# Editing a minibinder against an Acinetobacter KOW domain-containing protein

The target is a KOW domain-containing protein from Acinetobacter, possibly a single domain of it: MNAELEVNSFKAGDKIVSICGDYEGSLLEVEAVLSRKGQIIIFFEYDDTICDALSLHFRHARDAEIDAGKWIEVA

The starting design is a minibinder of 91 residues: NELLKRVYDFLKKNKDDKEARATRINIIALLYVIAELDGEQKKEIEKIFKSFGIDLSKYKFSNDIIDISKEEAEEIIIEFIDAFEKRKALQ

The predicted pose of the binder on its target:
């Protein structure tokens, strides 16, 4: 069973990347999470600022992406 | 007011505590919602940020992403503070 919505649980410390290539494909780290009324909002640092975004636009980084420090296209 | 006094006390008590970072970010985000919905409270909130050296330009929050009322935001702030204080008391 592979339901993307069920596997996108985030917590502080998690390494993530944008599904859409936003933030220049940077490896990001969750700083905080706010969950209310079925919305899950994550907070992360990018370009020396703290940003917020809907969690549905992100996924956990893969081991290779953590090692590389960035998004990696899967071949 | 009672909410902002609670927030001030939390920030003062926990300013050097790395474990308070996530809670601090959540509180700032919710205060941002309140400041957008209540211009009178906005000035008081900005004074709190200034008192603790919190630079709002360091935060790029979307106005529409946190879709809750002012009252809900206030309740959630208290919940975060209460939860944090309970965790610290158990250590």

The site lies mostly on the target's strands, where Ala32, Leu34, Ile41, Phe43, Ile50 and Leu54 offer nonpolar surface alongside the charged Glu31, Arg36 and Asp52. The binder meets it with helix 2, a loop containing residues 58 to 62, and helices 4 and 5.

Every structure and outcome here comes from computational prediction, with nothing measured in an assay. Each mutant is made from the running best and compared with it, beginning with the starting design. All edits are in the binder.

## Mutant 1: K58E and I65E

With K58E and I65E, predicted affinity decreases sharply. Binder Ile65, in helix 4, packs against target Ile41, Asp52, Ala53 and Leu54, whereas glutamate only grazes Gln39 and Leu54. A carboxylate probably suits neither the nonpolar residues nor the acid there. Binder Glu58 keeps the loop's backbone hydrogen bond to target Ile50, though its reversed charge may also contribute. Neither edit is kept.

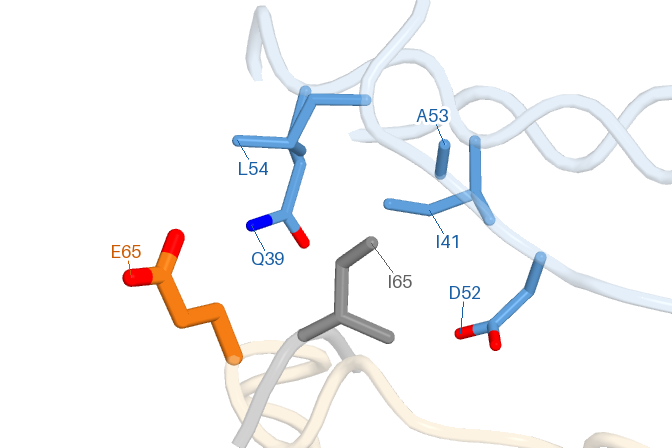
Close-up of I65E, with the old side chain gray, the new one orange, and target Gln39, Ile41, Asp52, Ala53 and Leu54 blue. These views use one predicted model apiece and draw its polar contacts as dashes; the text counts only contacts that most of the models share.

## Mutant 2: A22F and E79D

Pairing A22F with E79D is computed to be highly unfavorable. In the running best, binder Ala22 in helix 2 rests on target Ala32, and binder Glu79 in helix 5 forms a salt bridge with target Arg36. The mutant cannot be placed reliably, so its contacts are unknown. The ring may be too bulky, or the shorter acid may fail to reach.

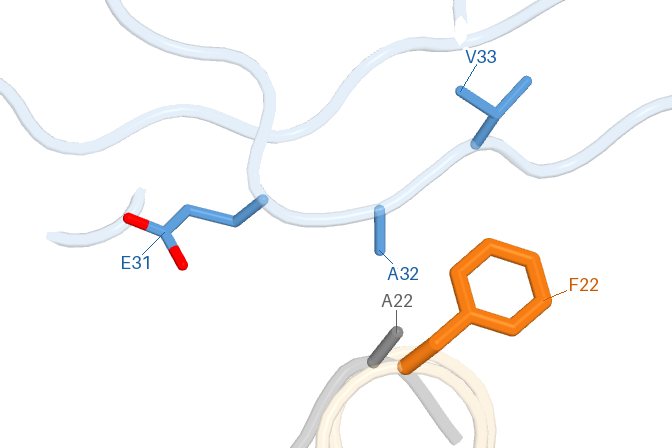
A22F beside target Glu31, Ala32 and Val33.

## Mutant 3: I25M and I76W

The mutant carrying I25M and I76W is far less likely to bind, by the model. Binder Ile25 ordinarily sits against target Glu31, Ala32, Phe43 and Ile50, while binder Ile76 lies along target Arg36. No dependable complex emerges after the edits. Flexible methionine and bulky tryptophan may each fit less well than a compact, branched side chain.

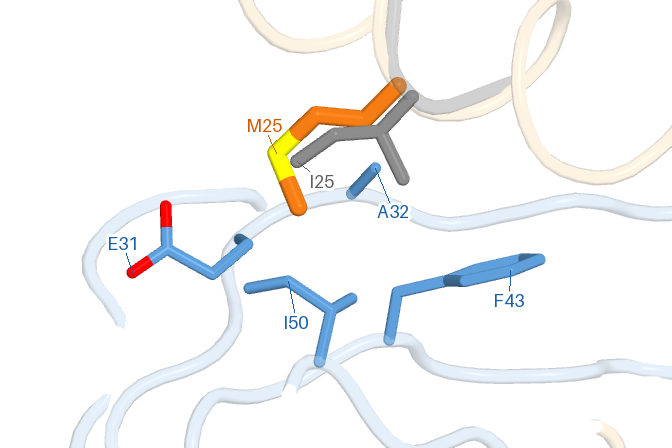
I25M among target Glu31, Ala32, Phe43 and Ile50.

## Mutant 4: R21P and E79L

R21P and E79L are predicted to weaken binding greatly, and the binder's placement becomes uncertain. Both remove a charge used in a salt bridge: binder Arg21 pairs with target Glu31, and binder Glu79 with target Arg36. Proline also lacks a backbone amide hydrogen and could disturb helix 2. The starting design remains the running best.

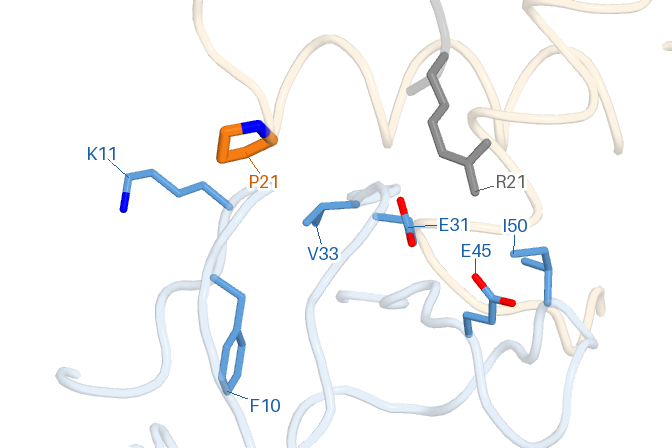
R21P, overlaid on the earlier design's pose, with target residues including Glu31, Val33, Glu45 and Ile50.

## Mutant 5: N26L and D67Q

With N26L and D67Q, predicted affinity increases. Binder Asn26, in helix 2, hydrogen bonds to the backbone of target Val33; leucine instead packs against target Ala32, Leu34 and Phe43. Binder position 67 merely loses a faint contact with target Gln39, so burial of nonpolar surface is the likelier cause, though it is not tested alone. The gain comes despite losing the salt bridge from binder Glu79 to target Arg36. Both edits enter the running best.

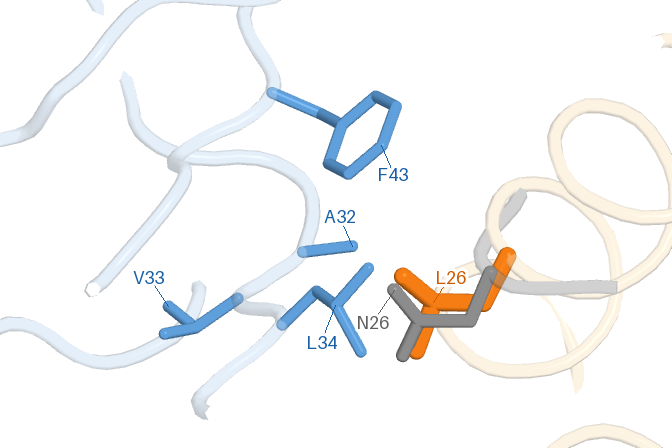
N26L beside target Ala32, Val33, Leu34 and Phe43.

## Mutant 6: Y59L and D64E

Combining Y59L with D64E is computed to be unfavorable. In the binder's loop, leucine contacts target Ile50 as tyrosine does. In helix 4, Glu64 reaches target Ile41 and Leu54, where aspartate has no lasting contact. Binder Lys58 gains a salt bridge with target Asp48, but binder Ile25 leaves target Ile50. Poorer coverage of that isoleucine, or charge against nonpolar surface, may outweigh the additions.

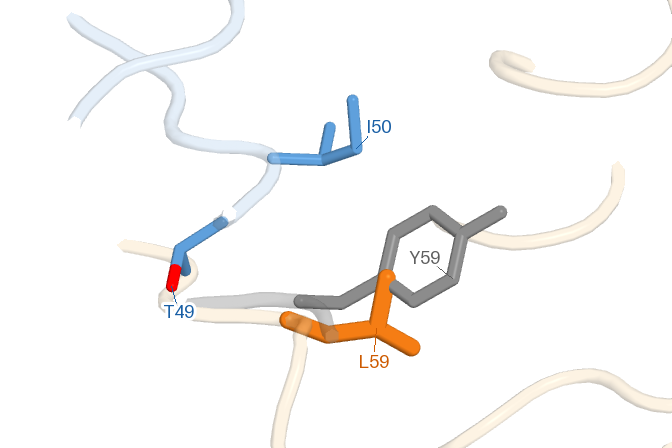
Y59L next to target Thr49 and Ile50.

## Mutant 7: I25E and F61M

I25E together with F61M makes the design much less likely to bind, by the model, and leaves no trustworthy arrangement to inspect. The first edit puts a charge where binder Ile25 meets target Phe43 and Ile50, close to the like-charged Glu31. The second removes a loop ring that rests on target Phe43. Either could undermine the nonpolar packing.

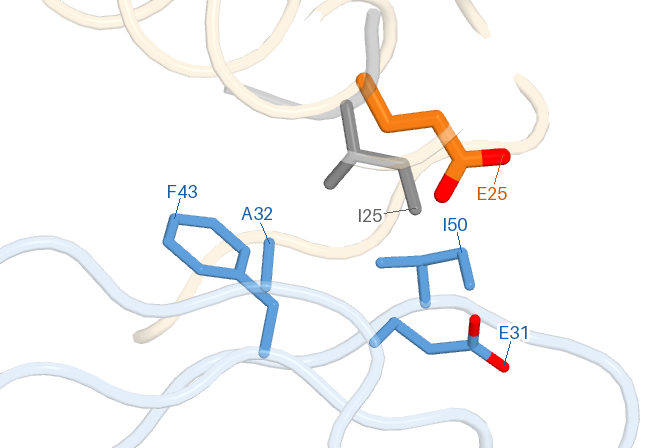
I25E, overlaid on the earlier design's pose, with target Glu31, Ala32, Phe43 and Ile50.

## Mutant 8: Y59L and D64I

When Y59L is paired with D64I, predicted affinity decreases. Binder Ile64 gives target Ile41 and Leu54 a nonpolar partner, but binder Leu59 leaves target Ile50 and only brushes Thr49. The backbone hydrogen bond from binder Lys58 to target Ile50 also disappears. Y59L fares poorly with two very different partners, suggesting that the ring steadies the loop, although both mutants also give up binder Asp64.

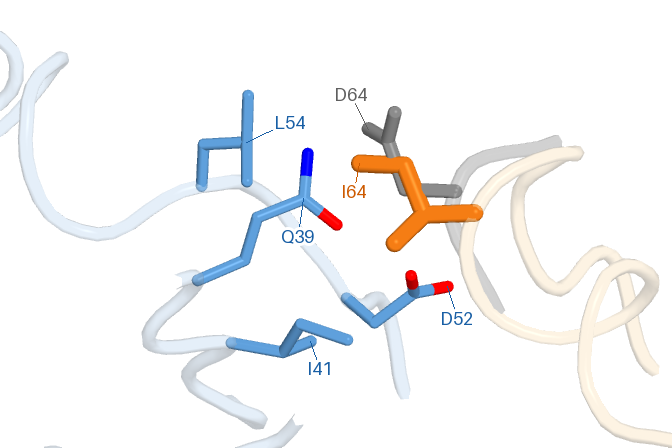
D64I with target Gln39, Ile41, Asp52 and Leu54.

## Mutant 9: A22L and K58E

A22L and K58E are predicted to weaken binding severely, with no convincing bound structure. As in mutant 2, a larger residue replaces binder Ala22 opposite target Ala32, consistent with a tight space. However, K58E may share the blame, since it puts an acid where lysine can pair with target Asp48.

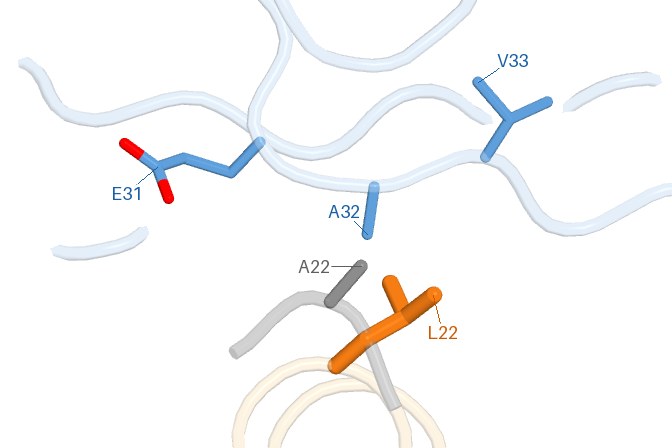
A22L beside target Glu31, Ala32 and Val33.

## Mutant 10: L26F and I68Y

The pair L26F and I68Y is computed to be strongly unfavorable. Binder Phe26 keeps leucine's partners and adds target Val33, while loop residue 68 extends from target Arg36 to Leu34 and Lys37 as well. Yet binder Ala22 loses target Ala32, and binder Ile25 loses target Glu31. The larger rings may push helix 2 out of place, so added contacts need not mean a better fit.

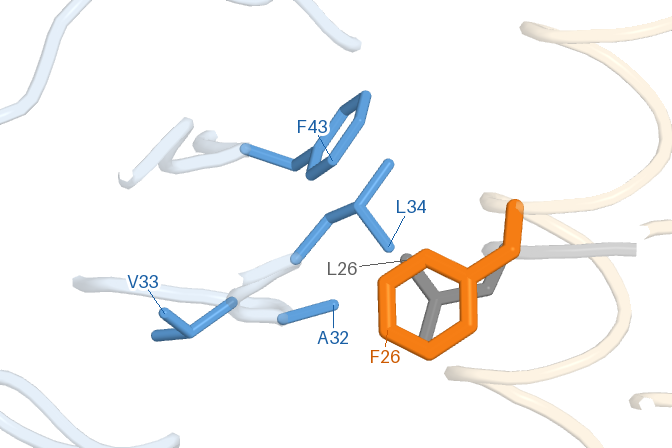
L26F among target Ala32, Val33, Leu34 and Phe43.

## Mutant 11: Y59E and D64E

After Y59E and D64E, predicted affinity decreases steeply. Where binder Tyr59 packs against target Ile50, glutamate only skims it and Thr49, and binder Glu64 scarcely reaches target Ile41 and Asp52. Binder Lys58 loses its backbone bond to target Ile50, and binder Leu26 loses target Leu34. An acid seems a poor substitute for the ring, especially with target Asp48 and Asp52 nearby.

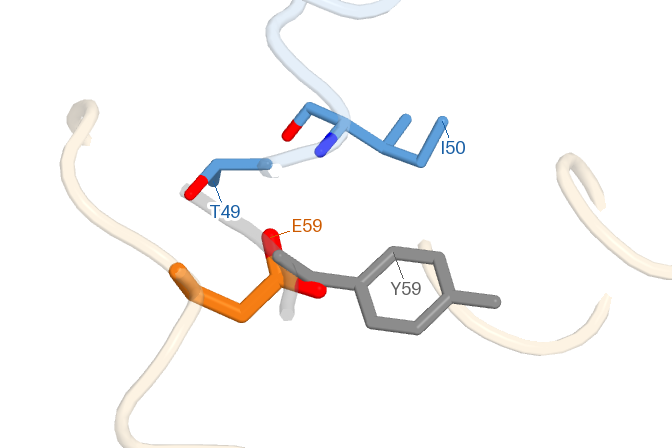
Y59E next to target Thr49 and Ile50.

## Mutant 12: F61V and I68K

With F61V and I68K, the design is far less likely to bind, by the model, and its position on the target is unresolved. Valine may be too small to replace binder Phe61 against target Phe43. Lysine brings a positive charge to where binder Ile68 lies along target Arg36, which could cause repulsion. Mutant 5 remains the running best.

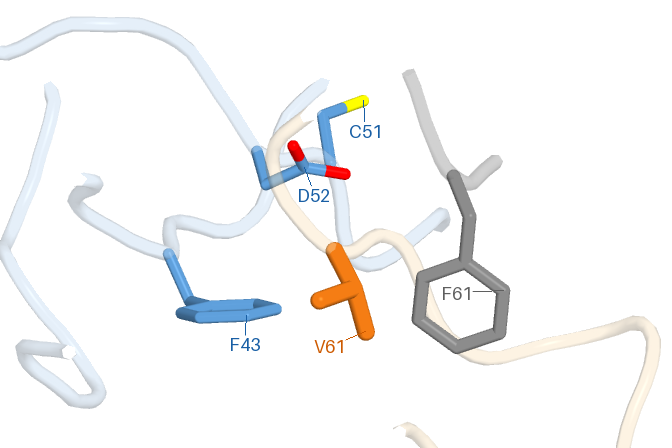
F61V, overlaid on the earlier design's pose, with target Phe43, Cys51 and Asp52.

## Mutant 13: A29G and F80I

A29G and F80I leave predicted affinity about the same. Binder Ala29 contacts target Phe43 and binder Phe80 contacts target Leu34, but neither smaller replacement touches the target consistently. These contacts may be dispensable, or a new one between binder Asp64 and target Ile41 may compensate. The edits are not carried forward.

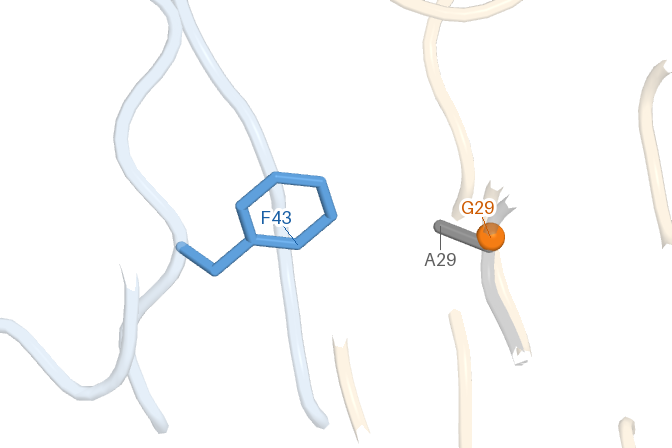
A29G opposite target Phe43.

## Mutant 14: K60E and S62K

The loop edits K60E and S62K are computed to be roughly neutral. Binder position 60 retains its packing with target Thr49 and its backbone bond to Ile50. Binder position 62 loses a side-chain hydrogen bond to target Asp52 but keeps the backbone one. Reliance on the main chain probably explains this tolerance. The running best is unchanged.

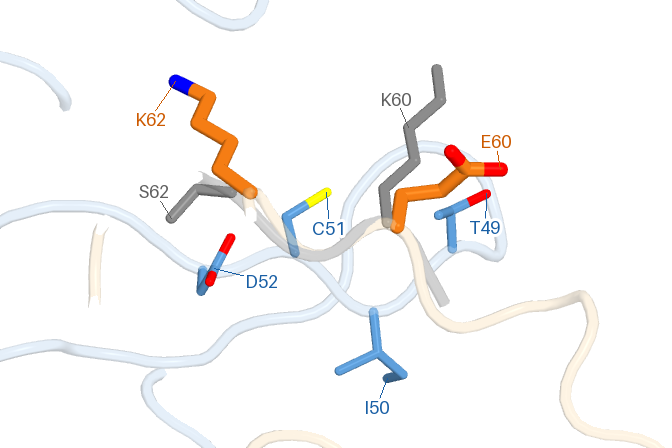
K60E and S62K along target Thr49, Ile50, Cys51 and Asp52.

## Mutant 15: E36R and I65L

E36R and I65L are predicted to strengthen binding. Binder position 36, in helix 2, has no persistent target contact before or after, while position 65 shifts from target Ile41 to Asp52. Binder Ser62 gains packing with target Asp52, and binder Glu72 with target Arg36, as some packing with target Ala32 and Thr49 is lost. Leucine may seat helix 4 better, or arginine may complement the acidic target from a distance; the contacts do not settle it. Both edits join the running best.

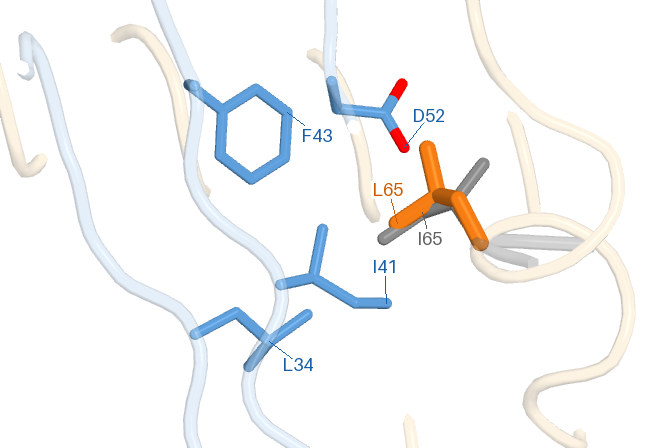
I65L with target Leu34, Ile41, Phe43 and Asp52.

## Mutant 16: S62K and L65I

With S62K and the reversion L65I, predicted affinity decreases. Binder Ile65 contacts target Ile41, Asp52 and Ala53, a broader reach than leucine's, but binder position 62 retains only its backbone bond to Asp52. Binder Asp64 and Ile76 lose target Leu54 and Leu34, respectively. Because S62K is tolerated in mutant 14, this hints that leucine is preferable at 65, though serine may matter more in this background.

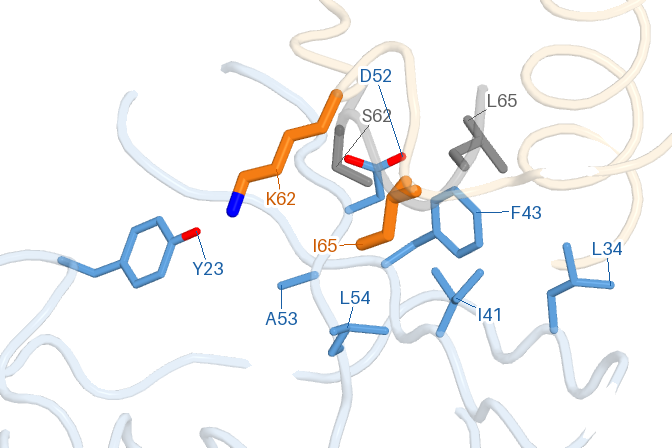
L65I and S62K with target residues including Ile41, Asp52, Ala53 and Leu54.

## Mutant 17: Y59F and Q67S

The mutant with Y59F and Q67S is about as likely to bind as the running best, by the model. Binder Phe59 covers target Ile50 as tyrosine does, suggesting that the hydroxyl is unnecessary. Binder position 67 makes no stable contact with either side chain. Neither edit is kept.

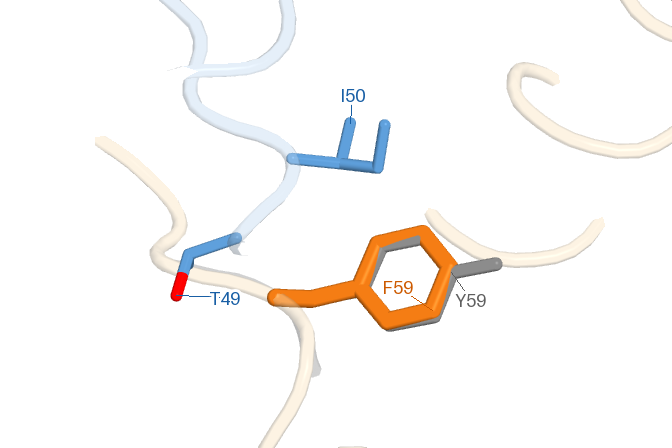
Y59F next to target Thr49 and Ile50.

## The final design

The overall best is mutant 15: NELLKRVYDFLKKNKDDKEARATRILIIALLYVIARLDGEQKKEIEKIFKSFGIDLSKYKFSNDLIQISKEEAEEIIIEFIDAFEKRKALQ

It carries N26L, E36R, I65L and D67Q. Its predicted affinity is far above that of the starting design, and its interface is modelled with confidence.

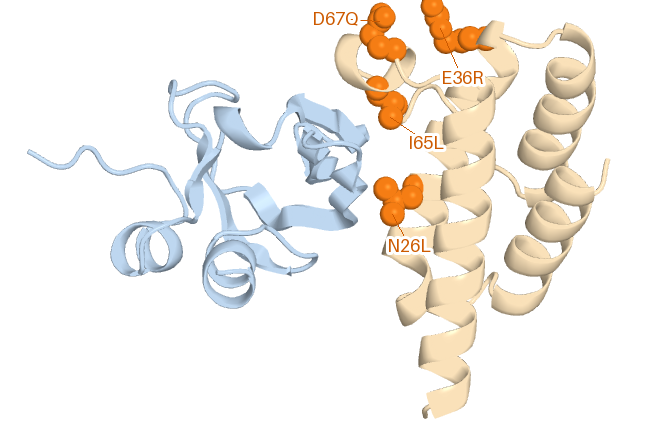
The whole final complex, with the target pale blue, the binder pale orange, and side chains that differ from the start as orange spheres.

## What this target wants from a binder

The predictions favor closely fitting aliphatic side chains on helix 2: a small Ala22 opposite target Ala32, Ile25 against target Phe43 and Ile50, and Leu26 against target Ala32 and Phe43. Beside them, binder Arg21 pairs with target Glu31.

In the binder's loop, they favor backbone hydrogen bonds to target Ile50 and Asp52, Lys58 near target Asp48, and an aromatic ring at 59. Binder Phe61 also seems worth keeping, although it is not among the final contacts. Further along, the preferred arrangement has binder Ser62 and Leu65 at target Asp52, binder Ile68 and Glu72 at target Arg36, and binder Ile76 at target Leu34. Binder positions 29, 60, 67 and 80 appear more forgiving.

The predictions disfavor mutants with added bulk at binder position 22, aromatic rings at 26 and 68, proline at 21, or acids at 25, 58, 59 or 65. Since every mutant pairs two edits, these preferences for single positions remain inferences.